Interviewer: The target is a SPOR domain-containing protein from Flavobacterium, possibly just one domain of it.

Target sequence: MNQSPKFEELLNEKRKVNSTLAINDGYKIQIFSGSSTDCKKQLNDFKKEYKELDGTIVFSSPQYKVYIGPFRSRLHAEGTLNKIKDKYPTSLLIKP

Starting minibinder sequence: SDEEEDELLEKIKELVEKLEKYGVKTTVAIIISGDGVYRVIVAIKPPGHDEEFVFEFVSDDDLKFLLEEAIDLLEEVLEIFEN

The predicted pose of the binder on its target:
């Protein structure tokens, strides 16, 4: 079945960008993985303490994940990880 | 409301899972920037394509609207493969 022309037509009618996800372009810290409800709570609680840091909830089957970042510097990412790890002990540094 | 957002996020999960059964790799990212701007990004890779199509929805204050826009897009894509 030739679905490509219909798919191409839909995508051309919708506004799209030629870019990668910005969260994938730098270092990031995964602070939680779980349900959407739990991820929202984790990010909301995190943002109460760290308002200036960007936070991202990503669904990439089968779970939602919470990322902090991106950080352009490994030093800043590692510094942030060390600061938050007591409260978020499952946090992982993710390289670009 | 928080409950409405949770329901929309569950709907997004269901739609992504259906699309992936058709071989459409799908990622949805909800970004809350340090300055409070919301972004929702939908990245779609249809079967047989090497490239990924990225869509971005942005709002200063209305995350629910962005989730609804993402759902509308995902439903339109799913309709292509179901019909």
């Amino acid at each position: 079945m030739n679905q490509s022309p219909k798919f191409e037509e839909l995508l051309n009618e919708k506004r799209k960008v030629n870019s990668t996800l910005a969260i994938n372009d730098g270092y990031k810290i995964q602070i939680f993985s779980g349900s959407s409800t739990d991820c929202k709570k984790q990010l909301n609680d995190f943002k109460k303490e760290y308002k200036e840091l960007d936070g991202t909830i990503v669904f990439s089957s089968p779970q939602y994940k919470v990322y902090i970042g991106p950080f352009r510097s490994r030093l800043h990412a590692e510094g942030t990880l060390n600061k938050i790890k007591d409260k978020y002990p499952t946090s992982l540094l993710i390289k670009p | 409301s928080d409950e409405e957002e949770d329901e929309l996020l569950e709907k997004i999960k269901e739609l992504v899972e259906k699309l992936e059964k058709y071989g459409v790799k799908t990622t949805v990212a909800i970004i809350i920037s340090g300055d409070g701007v919301y972004r929702v990004i939908v990245a779609i890779k249809p079967p047989g394509h090497d490239e990924e199509f990225v869509f971005e929805f942005v709002s200063d204050d209305d995350l629910k609207f962005l989730l609804e826009e993402a759902i509308d897009l995902l439903e339109e894509v799913l309709e292509i493969f179901e019909n």

Designer: All the structures and binding effects here are computed predictions, not laboratory measurements.

Interviewer: Tell me whether asparagine in place of the binder's Asp6, with tyrosine in place of both Phe53 and Ile80, affects binding.

Designer: It doesn't appear to in the prediction, so the starting design stays. Position 6, in the first helix, loses its salt bridge to the target's Lys40. Tyr53, in the third strand, keeps only the target's Leu11, and Tyr80, in the second helix, only its Phe7. The contacts don't explain why these losses are tolerated.

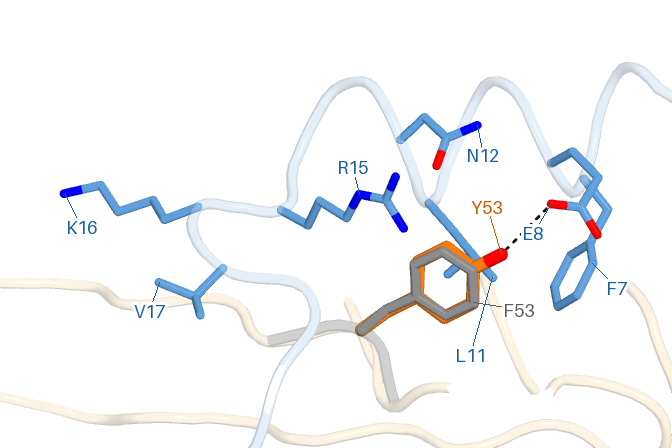
Tyrosine in place of Phe53 near the target's Phe7, Leu11 and Lys16, with the old side chain gray, the new one orange and target residues blue. Throughout, dashed lines are the polar contacts of just the one model drawn; the text goes by what most predictions agree on, which may be fewer bonds.

Interviewer: Is a design with phenylalanine in place of Glu20, isoleucine in place of Ala29 and tyrosine in place of Phe55 an improvement or a regression?

Designer: A large predicted regression. Phe20, in the first helix, finds no stable partner. Ile29, in the first strand, presses against the target's Thr56 and Val58, which alanine only grazed. Tyr55, in the third strand, hydrogen-bonds to the target's Leu11 backbone but loses its Lys16. The added bulk may fit poorly, though no single change can be blamed.

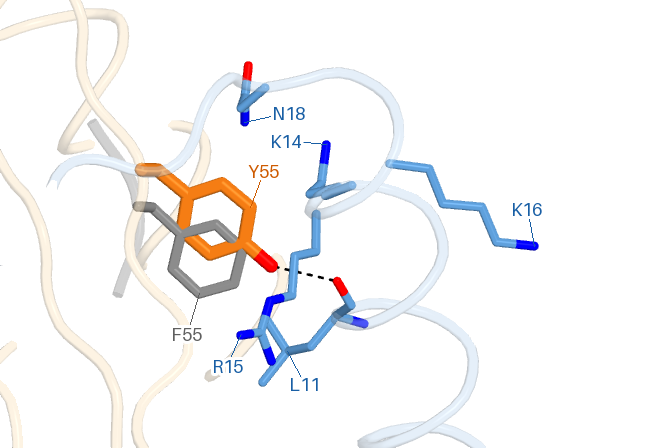
Tyrosine in place of Phe55, with the target's Leu11, Lys14 and Arg15.

Interviewer: How would you describe the impact of aspartate in place of Glu56?

Designer: Negative, the model suggests. This shorter third-strand residue settles against the target's Val17, while the binder's Val54 loses its contact and backbone hydrogen bond there. Aspartate suits strands poorly and may disturb the local pairing.

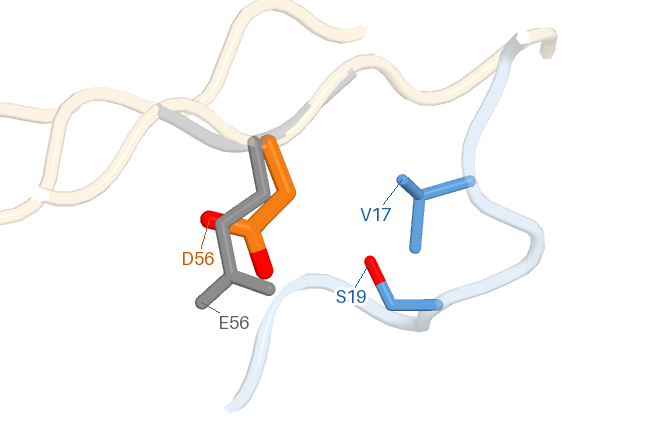
Aspartate in place of Glu56, with the target's Val17 and Ser19.

Interviewer: Does leucine in place of Val28 affect binding?

Designer: It seems to: predicted binding weakens. This first-strand position keeps its backbone hydrogen bond to the target's Phe59, so the contacts offer no explanation. Perhaps the strand prefers a side chain that branches next to the backbone, as valine does.

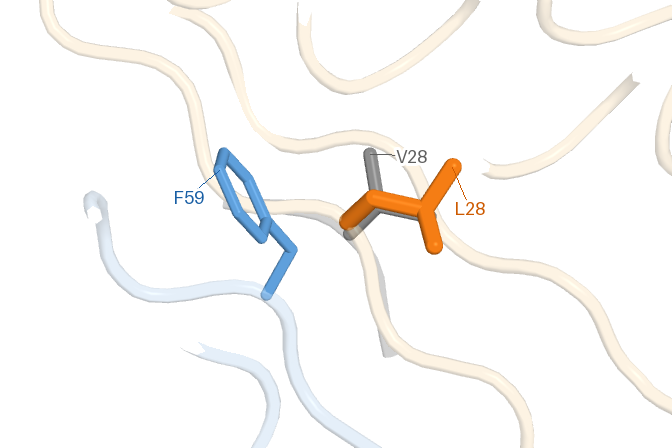
Leucine in place of Val28, beside the target's Phe59.

Interviewer: Is tryptophan in place of Phe81 an improvement or a regression?

Designer: Neither; it is predicted to perform on par, and isn't kept. Either ring lies against the target's Gln3 and Phe7 from the second helix, so the larger one reaches nothing new.

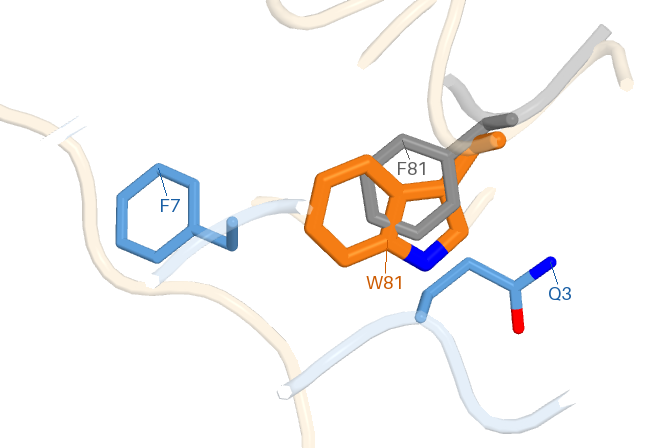
Tryptophan in place of Phe81, with the target's Gln3 and Phe7.

Interviewer: What is the impact of lysine in place of Ser33?

Designer: Positive, by the prediction, making this the best design so far. The first-strand residue retains its backbone hydrogen bond to the target's Lys47 and now lies along the target's Asp54, forming a salt bridge. The added reach and positive charge probably account for the gain.

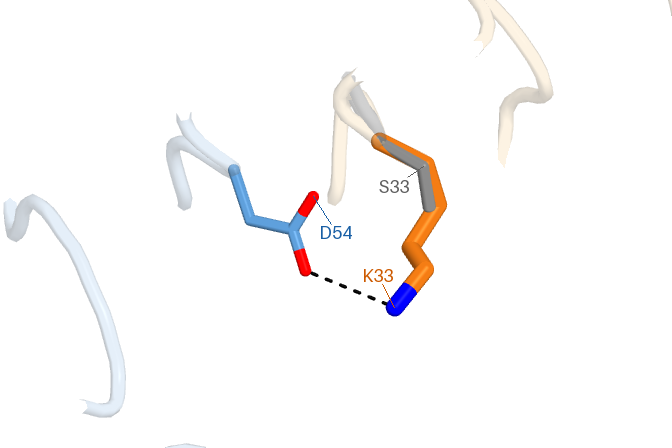
Lysine in place of Ser33, beside the target's Asp54.

Interviewer: Tell me whether valine in place of Asp6 affects binding.

Designer: Not appreciably in the model, so Asp6 stays. Valine exchanges the salt bridge with the target's Lys40 for nonpolar contact and still touches its Thr37. The binder's Asp2 and Glu5 also pair with that lysine, which may make this charge dispensable.

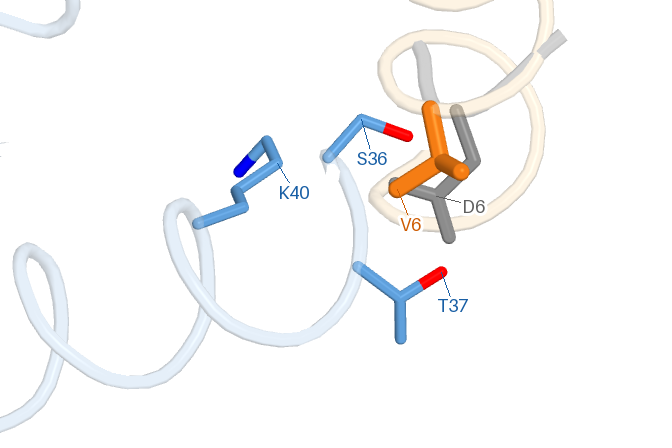
Valine in place of Asp6, with the target's Ser36, Thr37 and Lys40.

Interviewer: Is glutamate in place of His49 an improvement or a regression?

Designer: Neither; the prediction is level, and histidine stays. This loop residue has no lasting partner in the best design so far, while glutamate hydrogen-bonds to the target's Ser4. A bond to such a flexible end of the target may be worth little.

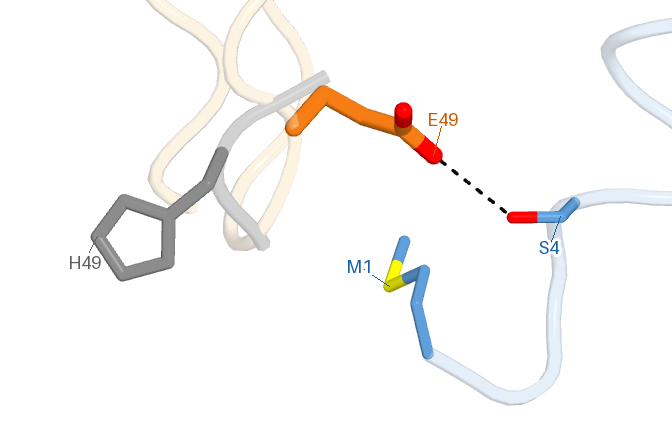
Glutamate in place of His49, with the target's Met1 and Ser4.

Interviewer: How would you describe aspartate in place of Glu20, isoleucine in place of Val28 and threonine in place of Ile31?

Designer: Positive, in the model, and all three carry forward. Asp20 loses a faint contact with the target's Ser61. Ile28 preserves the backbone bond to the target's Phe59 and branches as valine does. Thr31, also in the first strand, turns a nonpolar contact with the target's Thr56 into a hydrogen bond. That is a plausible contributor, but this design can't apportion credit.

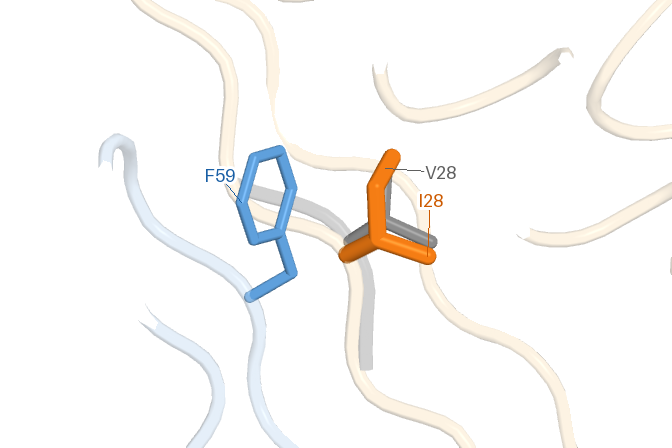
Isoleucine in place of Val28, beside the target's Phe59.

Interviewer: Do asparagine in place of Asp2, isoleucine in place of Glu5 and lysine in place of Ile30 affect binding?

Designer: They seem to: predicted binding weakens sharply, and the model can't place the binder reliably. The first two remove first-helix salt bridges to the target's Lys40. The third puts a positive charge near that lysine and the hydrophobic Leu43 and Ile57, where the first strand pairs with the target. Either could hurt, but without a dependable structure that is inference.

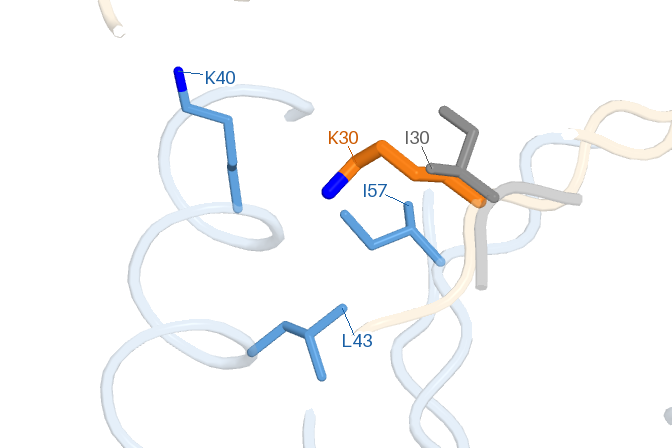
Lysine in place of Ile30, laid onto the earlier design's pose, with the target's Lys40, Leu43 and Ile57.

Interviewer: Is a design with isoleucine in place of Thr31, arginine in place of Lys33 and methionine in place of Phe53 an improvement or a regression?

Designer: A predicted regression. Ile31 gives up the hydrogen bond to the target's Thr56, and Arg33 touches its Asp54 without the salt bridge. The binder's Ile32 also loses the target's Lys47, while Met53 still meets its Phe7 and Leu11. The polar losses are likely suspects, though the changes come together.

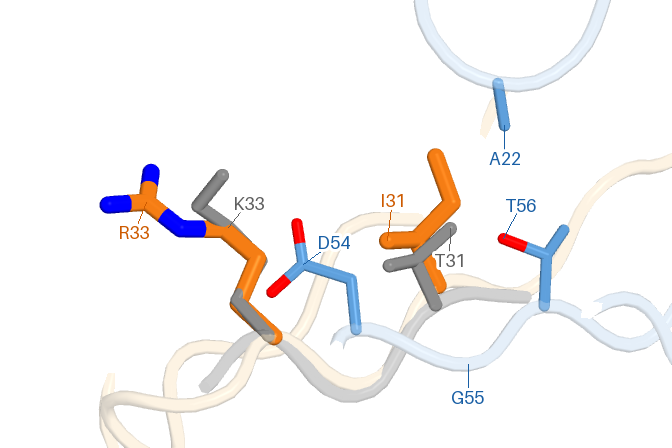
Arginine in place of Lys33 and isoleucine in place of Thr31, with the target's Asp54, Gly55 and Thr56.

Interviewer: What is the impact of glutamate in place of Thr31?

Designer: Negative, the prediction says. Glutamate touches the target's Thr56 without hydrogen-bonding, and the binder's Ile32 again loses the target's Lys47. Since this change stands alone, it better supports the idea that threonine's short reach and hydroxyl suit the site.

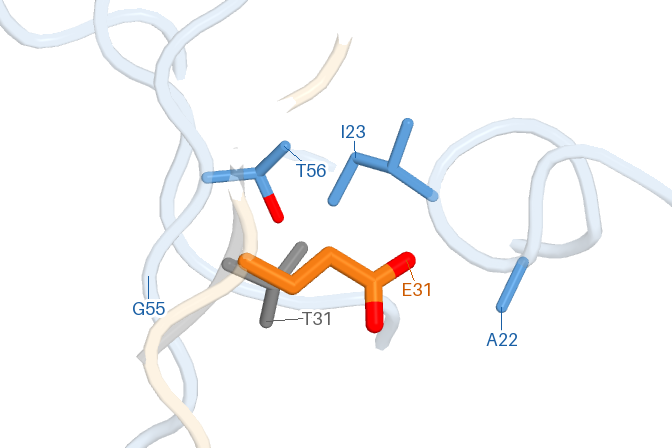
Glutamate in place of Thr31, with the target's Ala22, Ile23 and Thr56.

Interviewer: Tell me whether tyrosine in place of Val54 affects binding.

Designer: It seems to: predicted binding improves, and this becomes the best design so far. Valine touched the target's Ser19 and made a backbone bond to its Val17. Tyrosine loses that bond but spreads along the target's loop from Asn18 to Leu21, and the binder's Ala29 now reaches Leu21 too. The broad ring probably more than repays the loss.

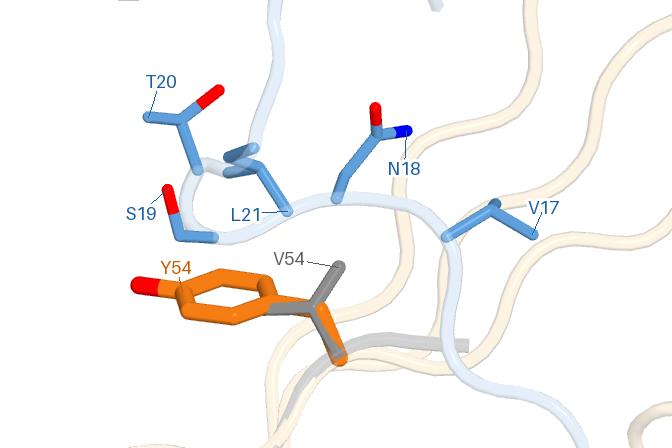
Tyrosine in place of Val54, with the target's Val17 through Leu21.

Interviewer: Is lysine in place of Glu10 an improvement or a regression?

Designer: Neither; they are modelled as on par, and Glu10 stays. This first-helix position loses its hydrogen bond to the target's Ser36 and gains nothing, so that bond seems to matter little.

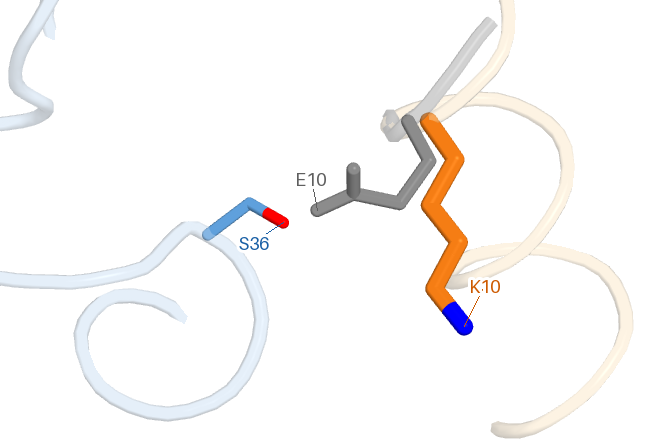
Lysine in place of Glu10, near the target's Ser36.

Interviewer: How would you describe serine in place of Pro47?

Designer: Negligible in the prediction, and it isn't kept. This loop proline only brushes the target's Asn2, and serine has no regular partner, so little is at stake.

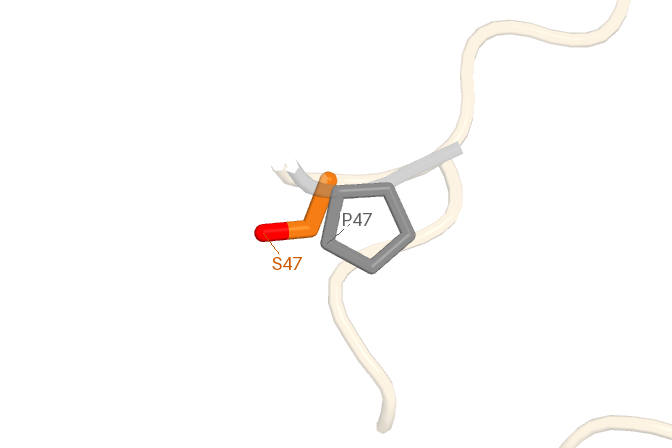
Serine in place of Pro47, with no target residue close enough to draw.

Interviewer: Do valine in place of Tyr54, aspartate in place of Glu56 and valine in place of Ile80 affect binding?

Designer: They seem to: modelled binding weakens. Val54 retains only Ser19 of the target's loop, and Asp56 hardly reaches the target. Val80 trades the target's Lys6 and Leu10 for its Phe7. Earlier single changes favor both Tyr54 and Glu56, so Val80's own effect is unclear.

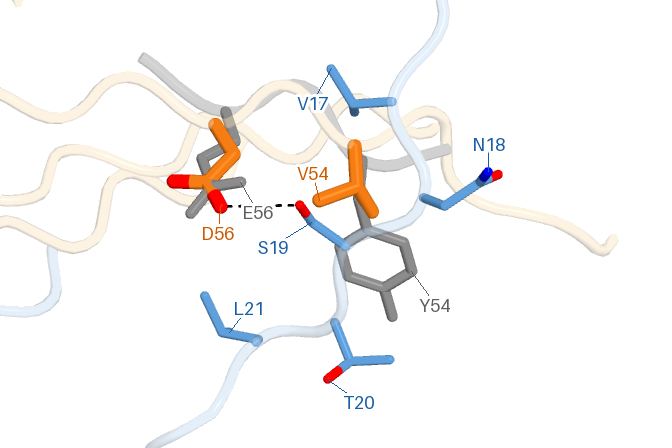
Valine in place of Tyr54 and aspartate in place of Glu56, with the target's Val17 through Leu21.

Interviewer: Is a design with asparagine in place of Asp6 and valine in place of both Ile28 and Tyr54 an improvement or a regression?

Designer: A regression, as computed. Asn6 loses the salt bridge to the target's Lys40, Val28 keeps its backbone bond, and Val54 again leaves most of the target's loop uncovered. Earlier results point toward the missing tyrosine, although the others may contribute.

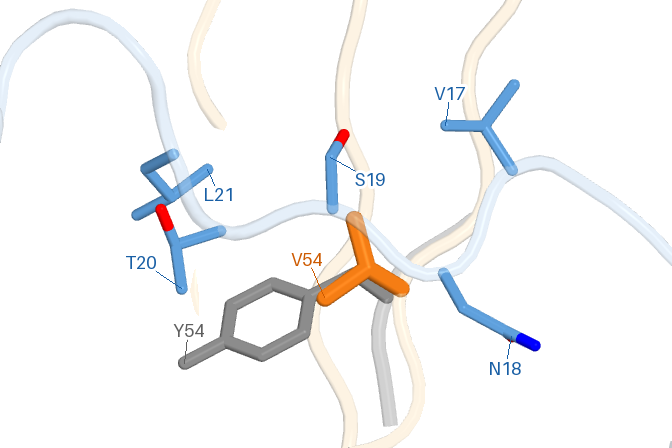
Valine in place of Tyr54, with the target's Val17 through Leu21.

Interviewer: What is the impact of threonine in place of Gly48?

Designer: Negligible, the model suggests, so glycine stays. This loop position swaps a backbone bond to the target's Asn2 for contact with its Ser4. The binder's His49 gains contacts while Ala29 and Glu76 lose some, which may even out.

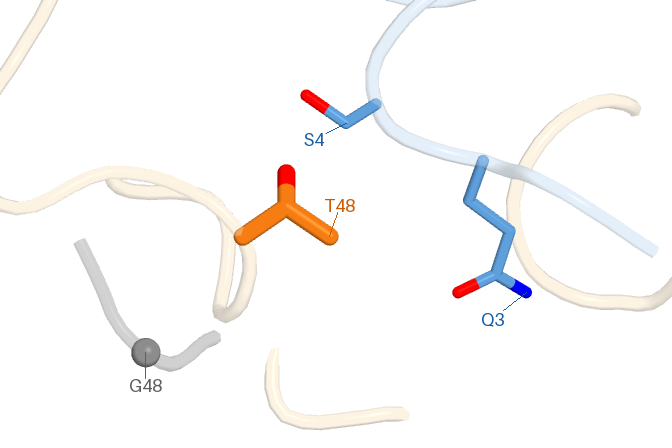
Threonine in place of Gly48, with the old binder laid onto the new pose, near the target's Gln3 and Ser4.

Interviewer: Which design is best overall?

Designer: The one carrying Asp20, Ile28, Thr31, Lys33 and Tyr54. It is predicted to bind far better than the start, with a confidently modelled interface.

Its sequence: SDEEEDELLEKIKELVEKLDKYGVKTTIAITIKGDGVYRVIVAIKPPGHDEEFYFEFVSDDDLKFLLEEAIDLLEEVLEIFEN

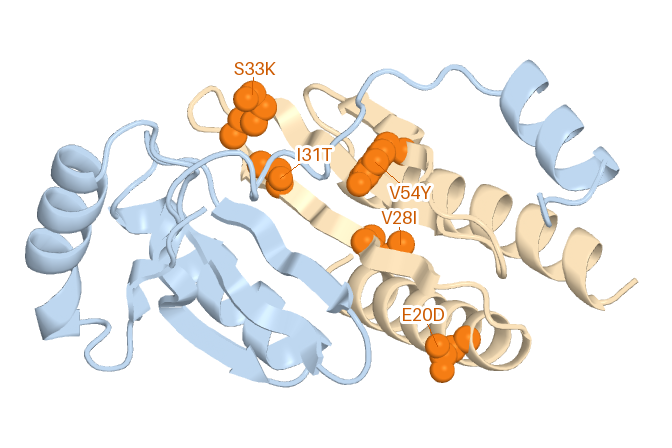
The whole final complex, with the target pale blue, the binder pale orange and side chains that differ from the start as orange spheres.

Interviewer: What does this target want from a binder?

Designer: The predictions favor a first strand whose residues 28, 30 and 32 pair by their backbones with the target's Phe59, Ile57 and Gly55. Along it, they favor isoleucine or valine at 28, threonine at 31 for the target's Thr56, and lysine at 33 for its Asp54. At 54, they favor tyrosine across the target's Asn18 to Leu21 loop.

The best model also covers the target's Phe7, Leu10 and Leu11 with the hydrophobic Ile44, Phe53, Phe55, Val77 and Ile80, and offers its Lys40 acidic partners from the first helix. Binder positions 6, 10, 47 to 49 and 81 tolerate the substitutions tried.

The predictions argue against leucine at 28, glutamate at 31 and aspartate at 56. The largest predicted losses come from grouped changes, so they only suggest avoiding added bulk at 20, 29 and 55 together, or removing the acids at 2 and 5 while putting a charge at 30.